# A nanobody against a CBS domain-containing protein from Cystobacterineae

The starting design was a nanobody that sat with all three binding loops against a patch of helices and loops on its target, a CBS domain-containing protein from Cystobacterineae. All structures and binding effects here came from computation, not measurement.

Target sequence: MLTVDELMTRELVTLKEDDDIVRGDDLLAEYDIRHLPVVKDGKLVGLVSHRDLIRALARHERSPGSPPLQVRDIMTRAPETLRPRSSVREAIHKLLDRKFGCVPVVEDGDRLVGILTETDLIRLAGRLLDKDERH

Starting nanobody, numbered sequentially along the chain: QVQLVESGGGVVQPGRSLRLSCAASGFTVSSSLMGWYRQAPGKQRELVARIRTRGGRTNYADSVKGRFTISRDNSKNTMYLQMNSLKPEDTAVYYCAAYVLDPDGYAEKYWGQGTQVTVSS

The predicted pose of the binder on its target:
Amino acid sequence: MLTVDELMTRELVTLKEDDDIVRGDDLLAEYDIRHLPVVKDGKLVGLVSHRDLIRALARHERSPGSPPLQVRDIMTRAPETLRPRSSVREAIHKLLDRKFGCVPVVEDGDRLVGILTETDLIRLAGRLLDKDERH
Amino acid sequence: QVQLVESGGGVVQPGRSLRLSCAASGFTVSSSLMGWYRQAPGKQRELVARIRTRGGRTNYADSVKGRFTISRDNSKNTMYLQMNSLKPEDTAVYYCAAYVLDPDGYAEKYWGQGTQVTVSS
Repeated sequence: MLTVDELMTRELVTLKEDDDIVRGDDLLAEYDIRHLPVVKDGKLVGLVSHRDLIRALARHERSPGSPPLQVRDIMTRAPETLRPRSSVREAIHKLLDRKFGCVPVVEDGDRLVGILTETDLIRLAGRLLDKDERH
Repeated sequence: QVQLVESGGGVVQPGRSLRLSCAASGFTVSSSLMGWYRQAPGKQRELVARIRTRGGRTNYADSVKGRFTISRDNSKNTMYLQMNSLKPEDTAVYYCAAYVLDPDGYAEKYWGQGTQVTVSS
């Protein structure tokens, strides 16, 4: 049985709640990623998607002179999570039911240890299809 | 304790090559997003080249594509910029930069002191 820790991305890029959304946008572009977990003292407290940031930045442009919104103002709070030992089947169900292309992976105390993405699952599917074609 | 030190700049004629080096300490270059930036007099600092951690994917400014190559040597903990077919408009102070992640994945950007590249006949 495949588990999430076998597929998940372990090197994470994160935000703090009081970061502004411009910093979030810059990190997504610099790292070429589409989502950022929000962390406080090592614990997951939220999740921000590229789509959320684009929407928030568009609203900010309509109100020039105001400071940019903070991450806490737009983040999804209490996001659904997986554990490292969660099955990949469970991960697929959570991804199919959500707007985000990812699910954070936490250990005890909501400690963030990874993230599982749709791309991780597509990569796995490609490997499995390659194996079948060789037979 | 994070430190970035550029070297390899100088004065060269158009059409010649230079190789810049960025020696890193306090972190491992293989695990950091890094890049080269440049700033000409009176202009804003601009990205020249970037190298990412995963897969070593690179990006280049349009003005340097095909002429410049960014790379890393993990054994020397050093990033490079190979600059071929240099033009007068490449004249600038060149800076290396790195995002270094803390244990929670929070990125902080560090800059080197810069090295001057002057392309003139």

In CDR1, Leu33 rested against the target's Glu30 and Tyr31. CDR2 presented arginines: Arg50 and Arg57 formed salt bridges with target Glu30 and Asp32, respectively, Arg52 hydrogen-bonded to the target backbone, and Arg54 lay near the target's similarly charged Arg123.

In CDR3, Tyr99 covered target Leu27, Glu30 and Tyr31, while Asp104 and Gly105 made backbone hydrogen bonds with target Thr14. Tyr106 hydrogen-bonded to target Asp19 and Arg23, the backbone of Ala107 also held Arg23, and Lys109 paired with target Glu30. Each round was compared with the best design so far, the incumbent.

1. Predicted engagement of the target by the Tyr99Ile variant waned. Tyrosine had lain across Leu27, Glu30 and Tyr31 on a target helix, whereas the isoleucine variant could not be placed reliably. A short, branched side chain probably could not cover the surface that a broad ring did. The starting design remained the incumbent.

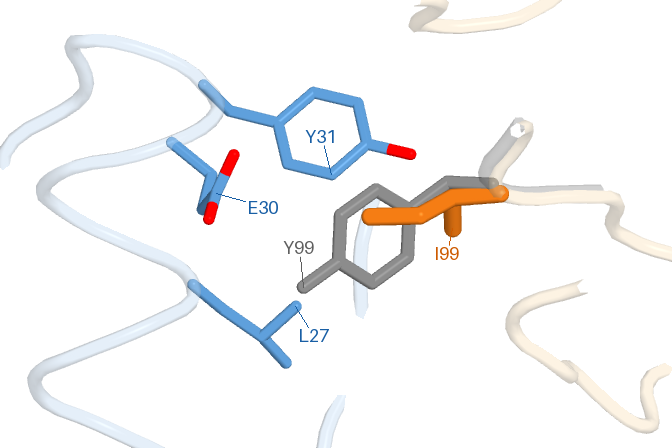
Tyr99Ile is laid onto the earlier pose, with the old side chain gray, the new one orange, and target Leu27, Glu30 and Tyr31 blue. Each close-up shows one of several predicted models, with close polar atoms joined by dashes; some don't hold up in repeat predictions, and the text doesn't count them.

2. Against the target, Tyr99Met made for a far worse predicted binder. No dependable pose emerged to show what became of the contacts with target Leu27, Glu30 and Tyr31. Methionine is longer and more flexible than isoleucine, which suggested that hydrophobic reach alone could not replace the flat, rigid ring.

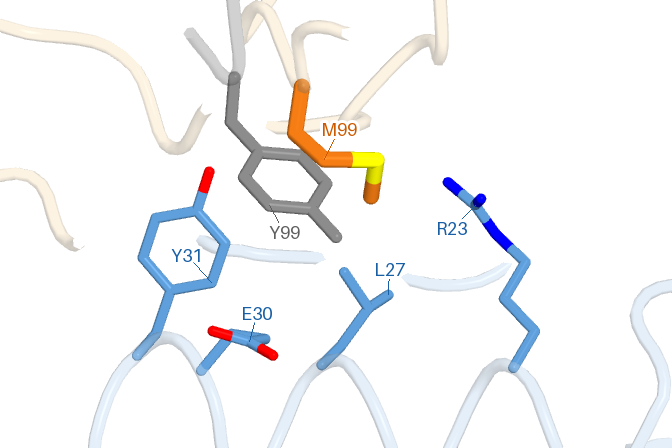
Tyr99Met is shown with target Arg23, Leu27, Glu30 and Tyr31.

3. Asp104Asn and Gly105Asn were assessed together, and the binder was predicted to outperform the incumbent. Both positions kept their backbone hydrogen bonds with target Thr14, and Asn104 still touched target Val39. Asn105 added packing against target Leu12, where glycine had offered no side chain. Elsewhere, the binder's Arg54 no longer sat near target Arg123. The added packing or the eased repulsion may have helped, but neither change could be credited alone. Both were carried forward.

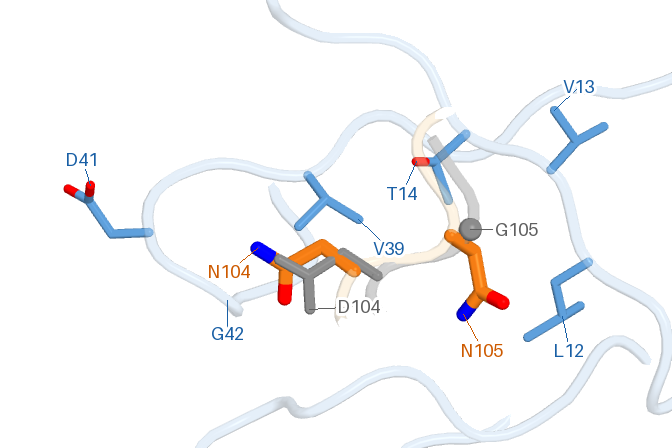
Asp104Asn and Gly105Asn appear with target Leu12, Val13, Thr14, Val39, Asp41 and Gly42.

4. With Lys109Asn, modelled engagement of the target waned sharply. In the new incumbent, Lys109 had only grazed target Glu30, yet the variant had no trustworthy placement. Losing a positive charge beside an acidic patch may have mattered, though so faint a contact did not explain so large a drop.

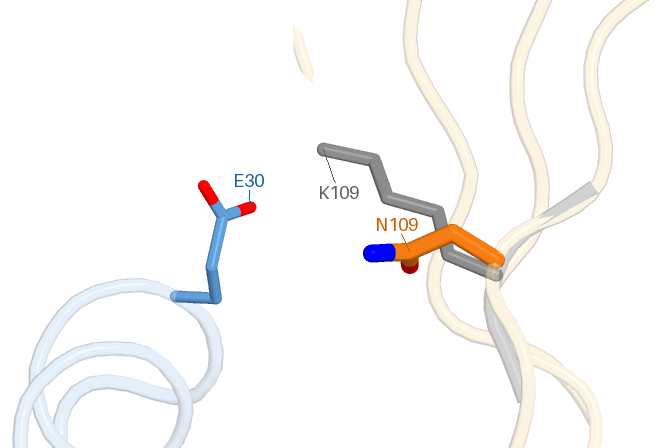
Lys109Asn is overlaid on the earlier pose beside target Glu30.

5. Thr53Ser with Leu101Ile made for a worse binder in the prediction. Thr53 had hydrogen-bonded to target Glu11, while Ser53 held no consistent contact. Ile101 brushed target Leu12, Val13 and Tyr31 as lightly as leucine had, and the binder's Arg52 gained packing against target Asp32. Serine keeps the hydroxyl but lacks the methyl group that can help orient it. That offered a possible cause, although the two changes were not separated.

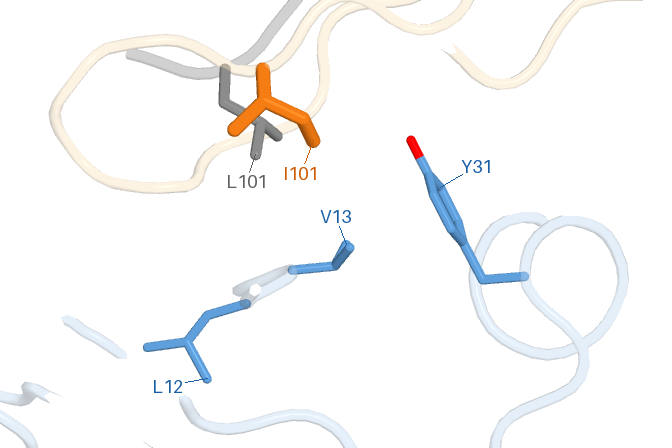
Leu101Ile is shown beside target Leu12, Val13 and Tyr31.

6. When Ala107Arg was assessed, the binder was predicted to underperform the incumbent by a wide margin. Alanine's backbone had hydrogen-bonded to target Arg23, and with arginine the complex became uncertain. A backbone contact can still depend on the side chain fitting, and this long, positive one may have crowded the site or repelled Arg23.

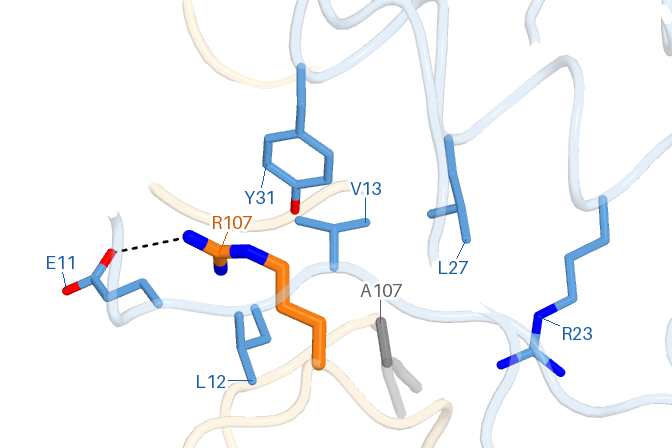
Ala107Arg appears among target Glu11, Leu12, Val13, Arg23, Leu27 and Tyr31.

7. Computed engagement by the Asn104Arg variant fell steeply. Asn104 had made a backbone hydrogen bond with target Thr14 and leaned against target Val39, but the variant settled into no reliable arrangement. Since aspartate and asparagine had both fitted here, arginine's length or positive charge was a plausible source of trouble.

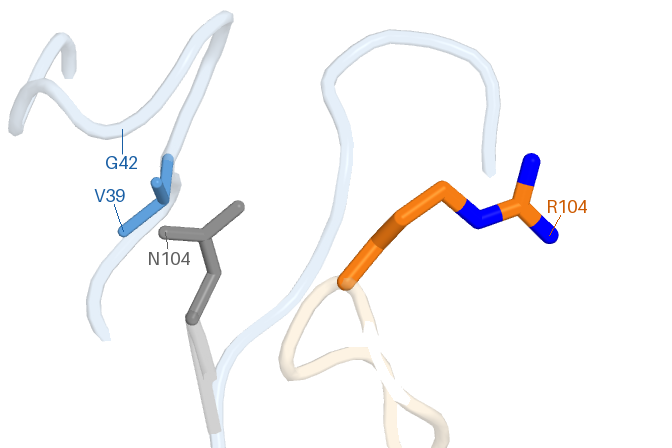
Asn104Arg is laid onto the earlier pose near target Val39 and Gly42.

8. Arg50Tyr together with Lys109Tyr made for a much worse predicted binder. Arg50 had packed against target Glu30 and formed a salt bridge with it, while Lys109 had skimmed the same residue. The variant's position on the target was unresolved. Neutral tyrosines presumably left the glutamate short of charged partners, though the cost could not be divided between the changes.

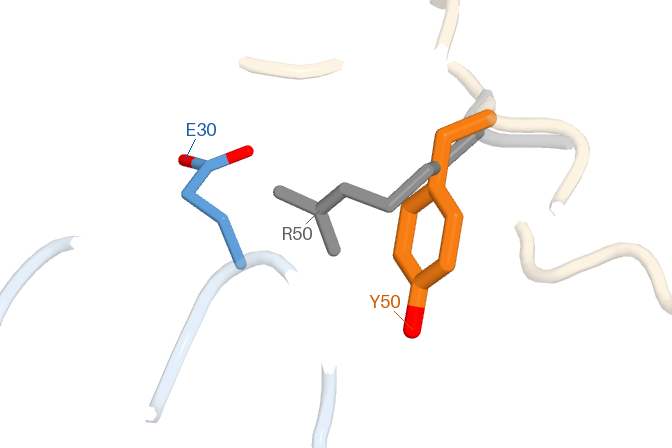
Arg50Tyr is superimposed on the earlier pose next to target Glu30.

9. Tyr106Glu and Ala107Tyr were assessed as a pair, and the modelled binder fell far below the incumbent. Tyr106 had nestled against target Leu15, Lys16, Asp19 and Arg23, hydrogen-bonding to the last two, and Ala107 had held Arg23 through its backbone. No credible pose remained. Glutamate may have been repelled by Asp19, the new tyrosine may have lacked room, or both.

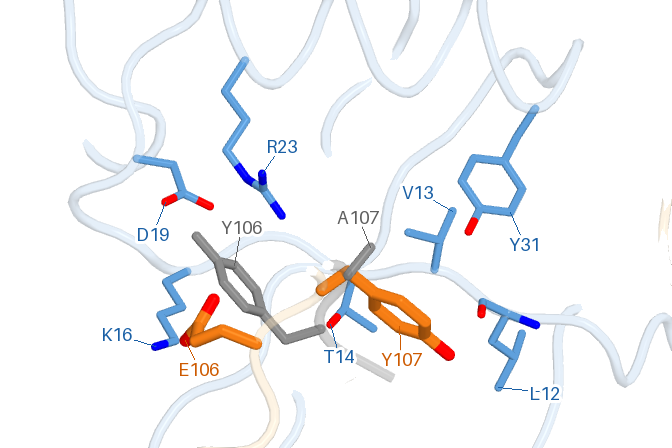
Tyr106Glu and Ala107Tyr are laid onto the earlier pose among target residues including Thr14, Lys16, Asp19, Arg23 and Tyr31.

10. Predicted engagement of the target by the Asn105Phe variant intensified. Phenylalanine preserved the backbone hydrogen bonds with target Thr14 and the packing against target Leu12, and it also reached target Leu112. A large nonpolar ring probably suited these leucines better than a polar amide, while the backbone went on doing the polar work. Phe105 joined Asn104 in the new incumbent.

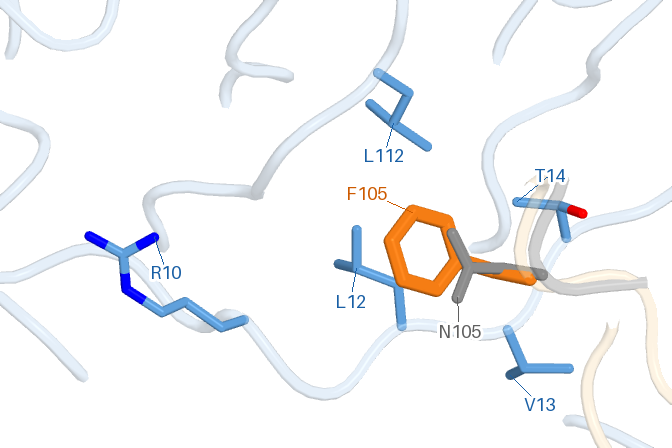
Asn105Phe is shown with target Arg10, Leu12, Val13, Thr14 and Leu112.

11. Against the target, Arg54Tyr with Ala107Glu made for a far worse binder in the computation. In this incumbent, Arg54 had formed a salt bridge with target Glu11, and the backbone of Ala107 still bonded to target Arg23. The variant could not be positioned with confidence. Every larger residue tried at 107 had accompanied a steep loss, whatever its charge, hinting at limited space, but Arg54Tyr may also have contributed.

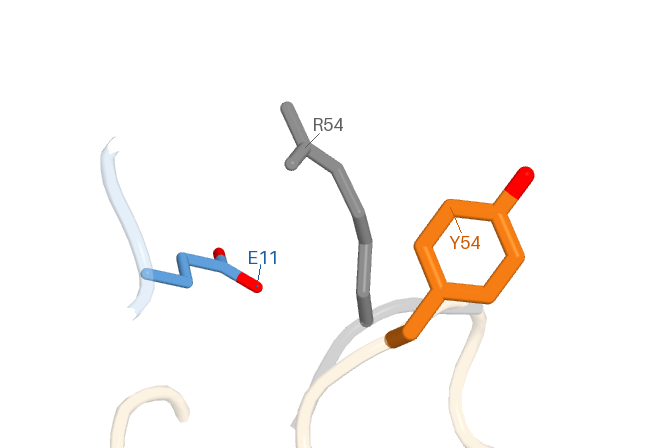
Arg54Tyr is overlaid on the earlier pose beside target Glu11.

12. Arg54Lys was assessed, and the binder was predicted to perform much like the incumbent. Arginine's packing and salt bridge with target Glu11 gave way to a glancing touch from lysine. That bridge apparently added little, or a nearby positive charge was enough. The incumbent kept Arg54.

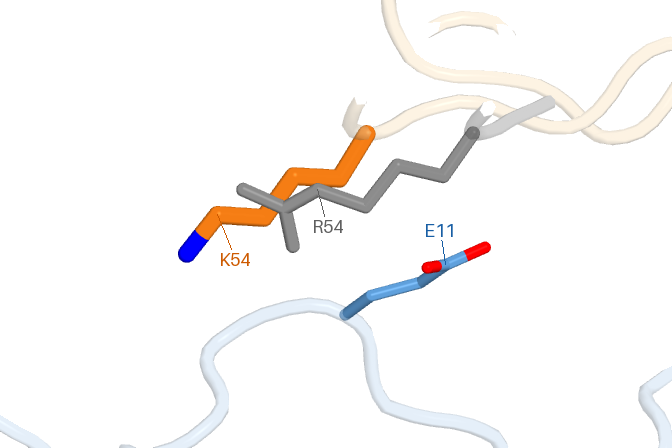
Arg54Lys appears next to target Glu11.

13. With Tyr99Lys, expected engagement of the target waned greatly. The ring that had covered target Leu27, Glu30 and Tyr31 was gone, and no convincing pose was found. Lysine might have seemed a natural partner for Glu30, but charge apparently could not stand in for broad packing at this position.

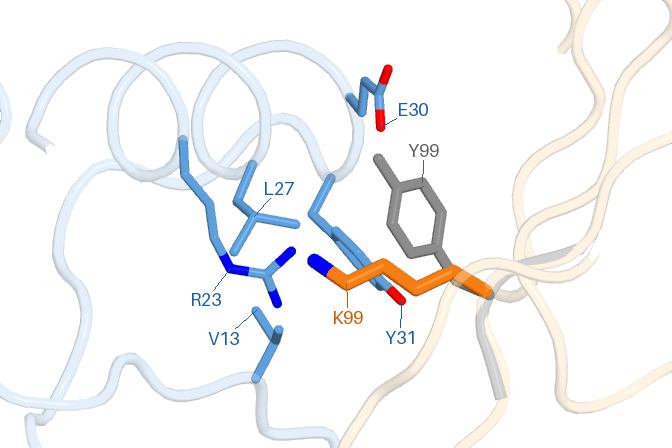
Tyr99Lys is laid onto the earlier pose with target Val13, Arg23, Leu27, Glu30 and Tyr31.

14. Tyr106Asp made for a far worse predicted binder. Tyrosine had supplied both packing around target Leu15 and Lys16 and hydrogen bonds to target Asp19 and Arg23, while the variant's placement was uncertain. Aspartate, like glutamate before it, removed the ring and probably brought negative charge toward Asp19. This time the loss could be traced to position 106 alone.

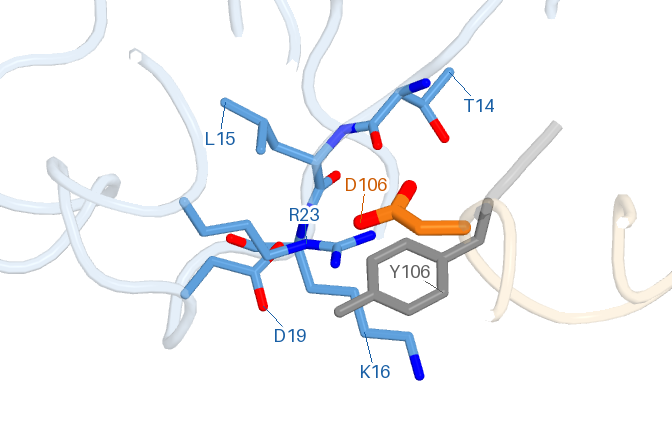
Tyr106Asp is superimposed on the earlier pose with target Thr14, Leu15, Lys16, Asp19 and Arg23.

15. When Tyr99Leu was assessed, the modelled binder greatly underperformed the incumbent. Tyrosine's fit against target Leu27, Glu30 and Tyr31 again gave way to an unresolved complex. Isoleucine, methionine, lysine and leucine all lacked both the ring and its hydroxyl, so either feature, or both, may have been what the site needed.

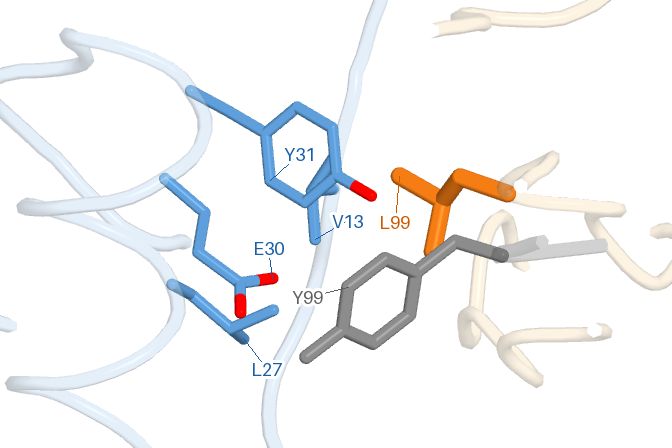
Tyr99Leu is shown with target Val13, Leu27, Glu30 and Tyr31.

16. Computed engagement of the target by the Leu33Pro variant intensified. Proline rested against target Glu30 and Tyr31, as leucine had, and the differences lay elsewhere. The binder's Tyr99 gained packing and a hydrogen bond with target Asp26, and Arg52 gained packing against target Asp32. Meanwhile, Asn104 let go of target Thr14 and Val39, and Phe105 lost target Leu112. The compact, rigid proline may have let the nanobody settle more favorably against the helix. The change was kept.

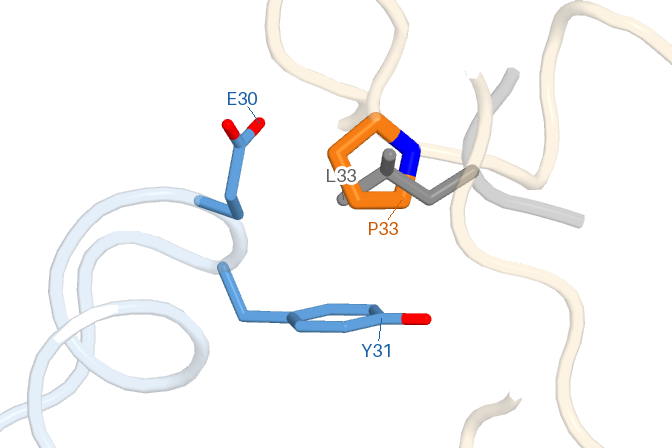
Leu33Pro appears beside target Glu30 and Tyr31.

The best design overall thus carried Leu33Pro, Asp104Asn and Gly105Phe. It was predicted to bind far better than the start, and its interface was modelled with confidence.

Final sequence: QVQLVESGGGVVQPGRSLRLSCAASGFTVSSSPMGWYRQAPGKQRELVARIRTRGGRTNYADSVKGRFTISRDNSKNTMYLQMNSLKPEDTAVYYCAAYVLDPNFYAEKYWGQGTQVTVSS

In this complex, the nanobody's framework residue Tyr37 hydrogen-bonded to target Glu30, Leu101 lay against target Val13 and Tyr31, and Lys109 formed its salt bridge with target Asp26. Arg54 was once more near target Arg123, so the improvement had not required keeping those like charges apart.

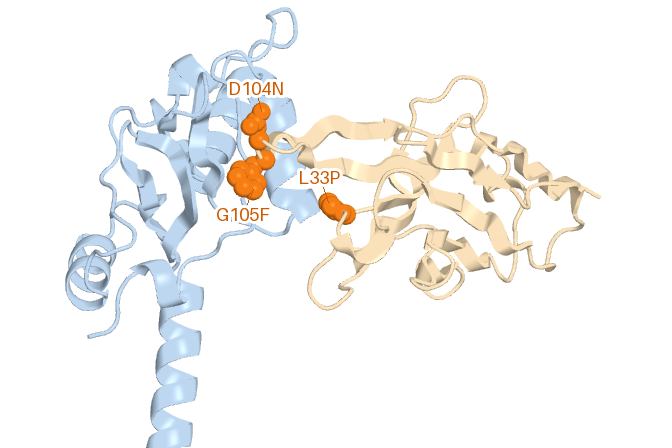
The whole final complex is shown with the target pale blue, the binder pale orange, and the side chains that differ from the start as orange spheres.

What, then, did this target want from a binder? Above all, the predictions favored aromatic residues in CDR3: Tyr99 across the target helix from Asp26 to Tyr31, Tyr106 reaching target Asp19 and Arg23, and Phe105 against target Leu12, with its backbone bonded to target Thr14. Around these they favored compact side chains, namely alanine at 107, asparagine over arginine at 104, and proline over leucine at 33.

They also favored positive residues facing the target's acidic Asp26, Glu30 and Asp32. The case for Lys109 rested on a single change, that for Arg50 on a paired change, and that for Arg57 on its contact alone, while position 54 accepted arginine or lysine. The choices to avoid, by these predictions, were aliphatic residues or lysine at 99, acids at 106, bulk at 107, and removing the positive charge at 109.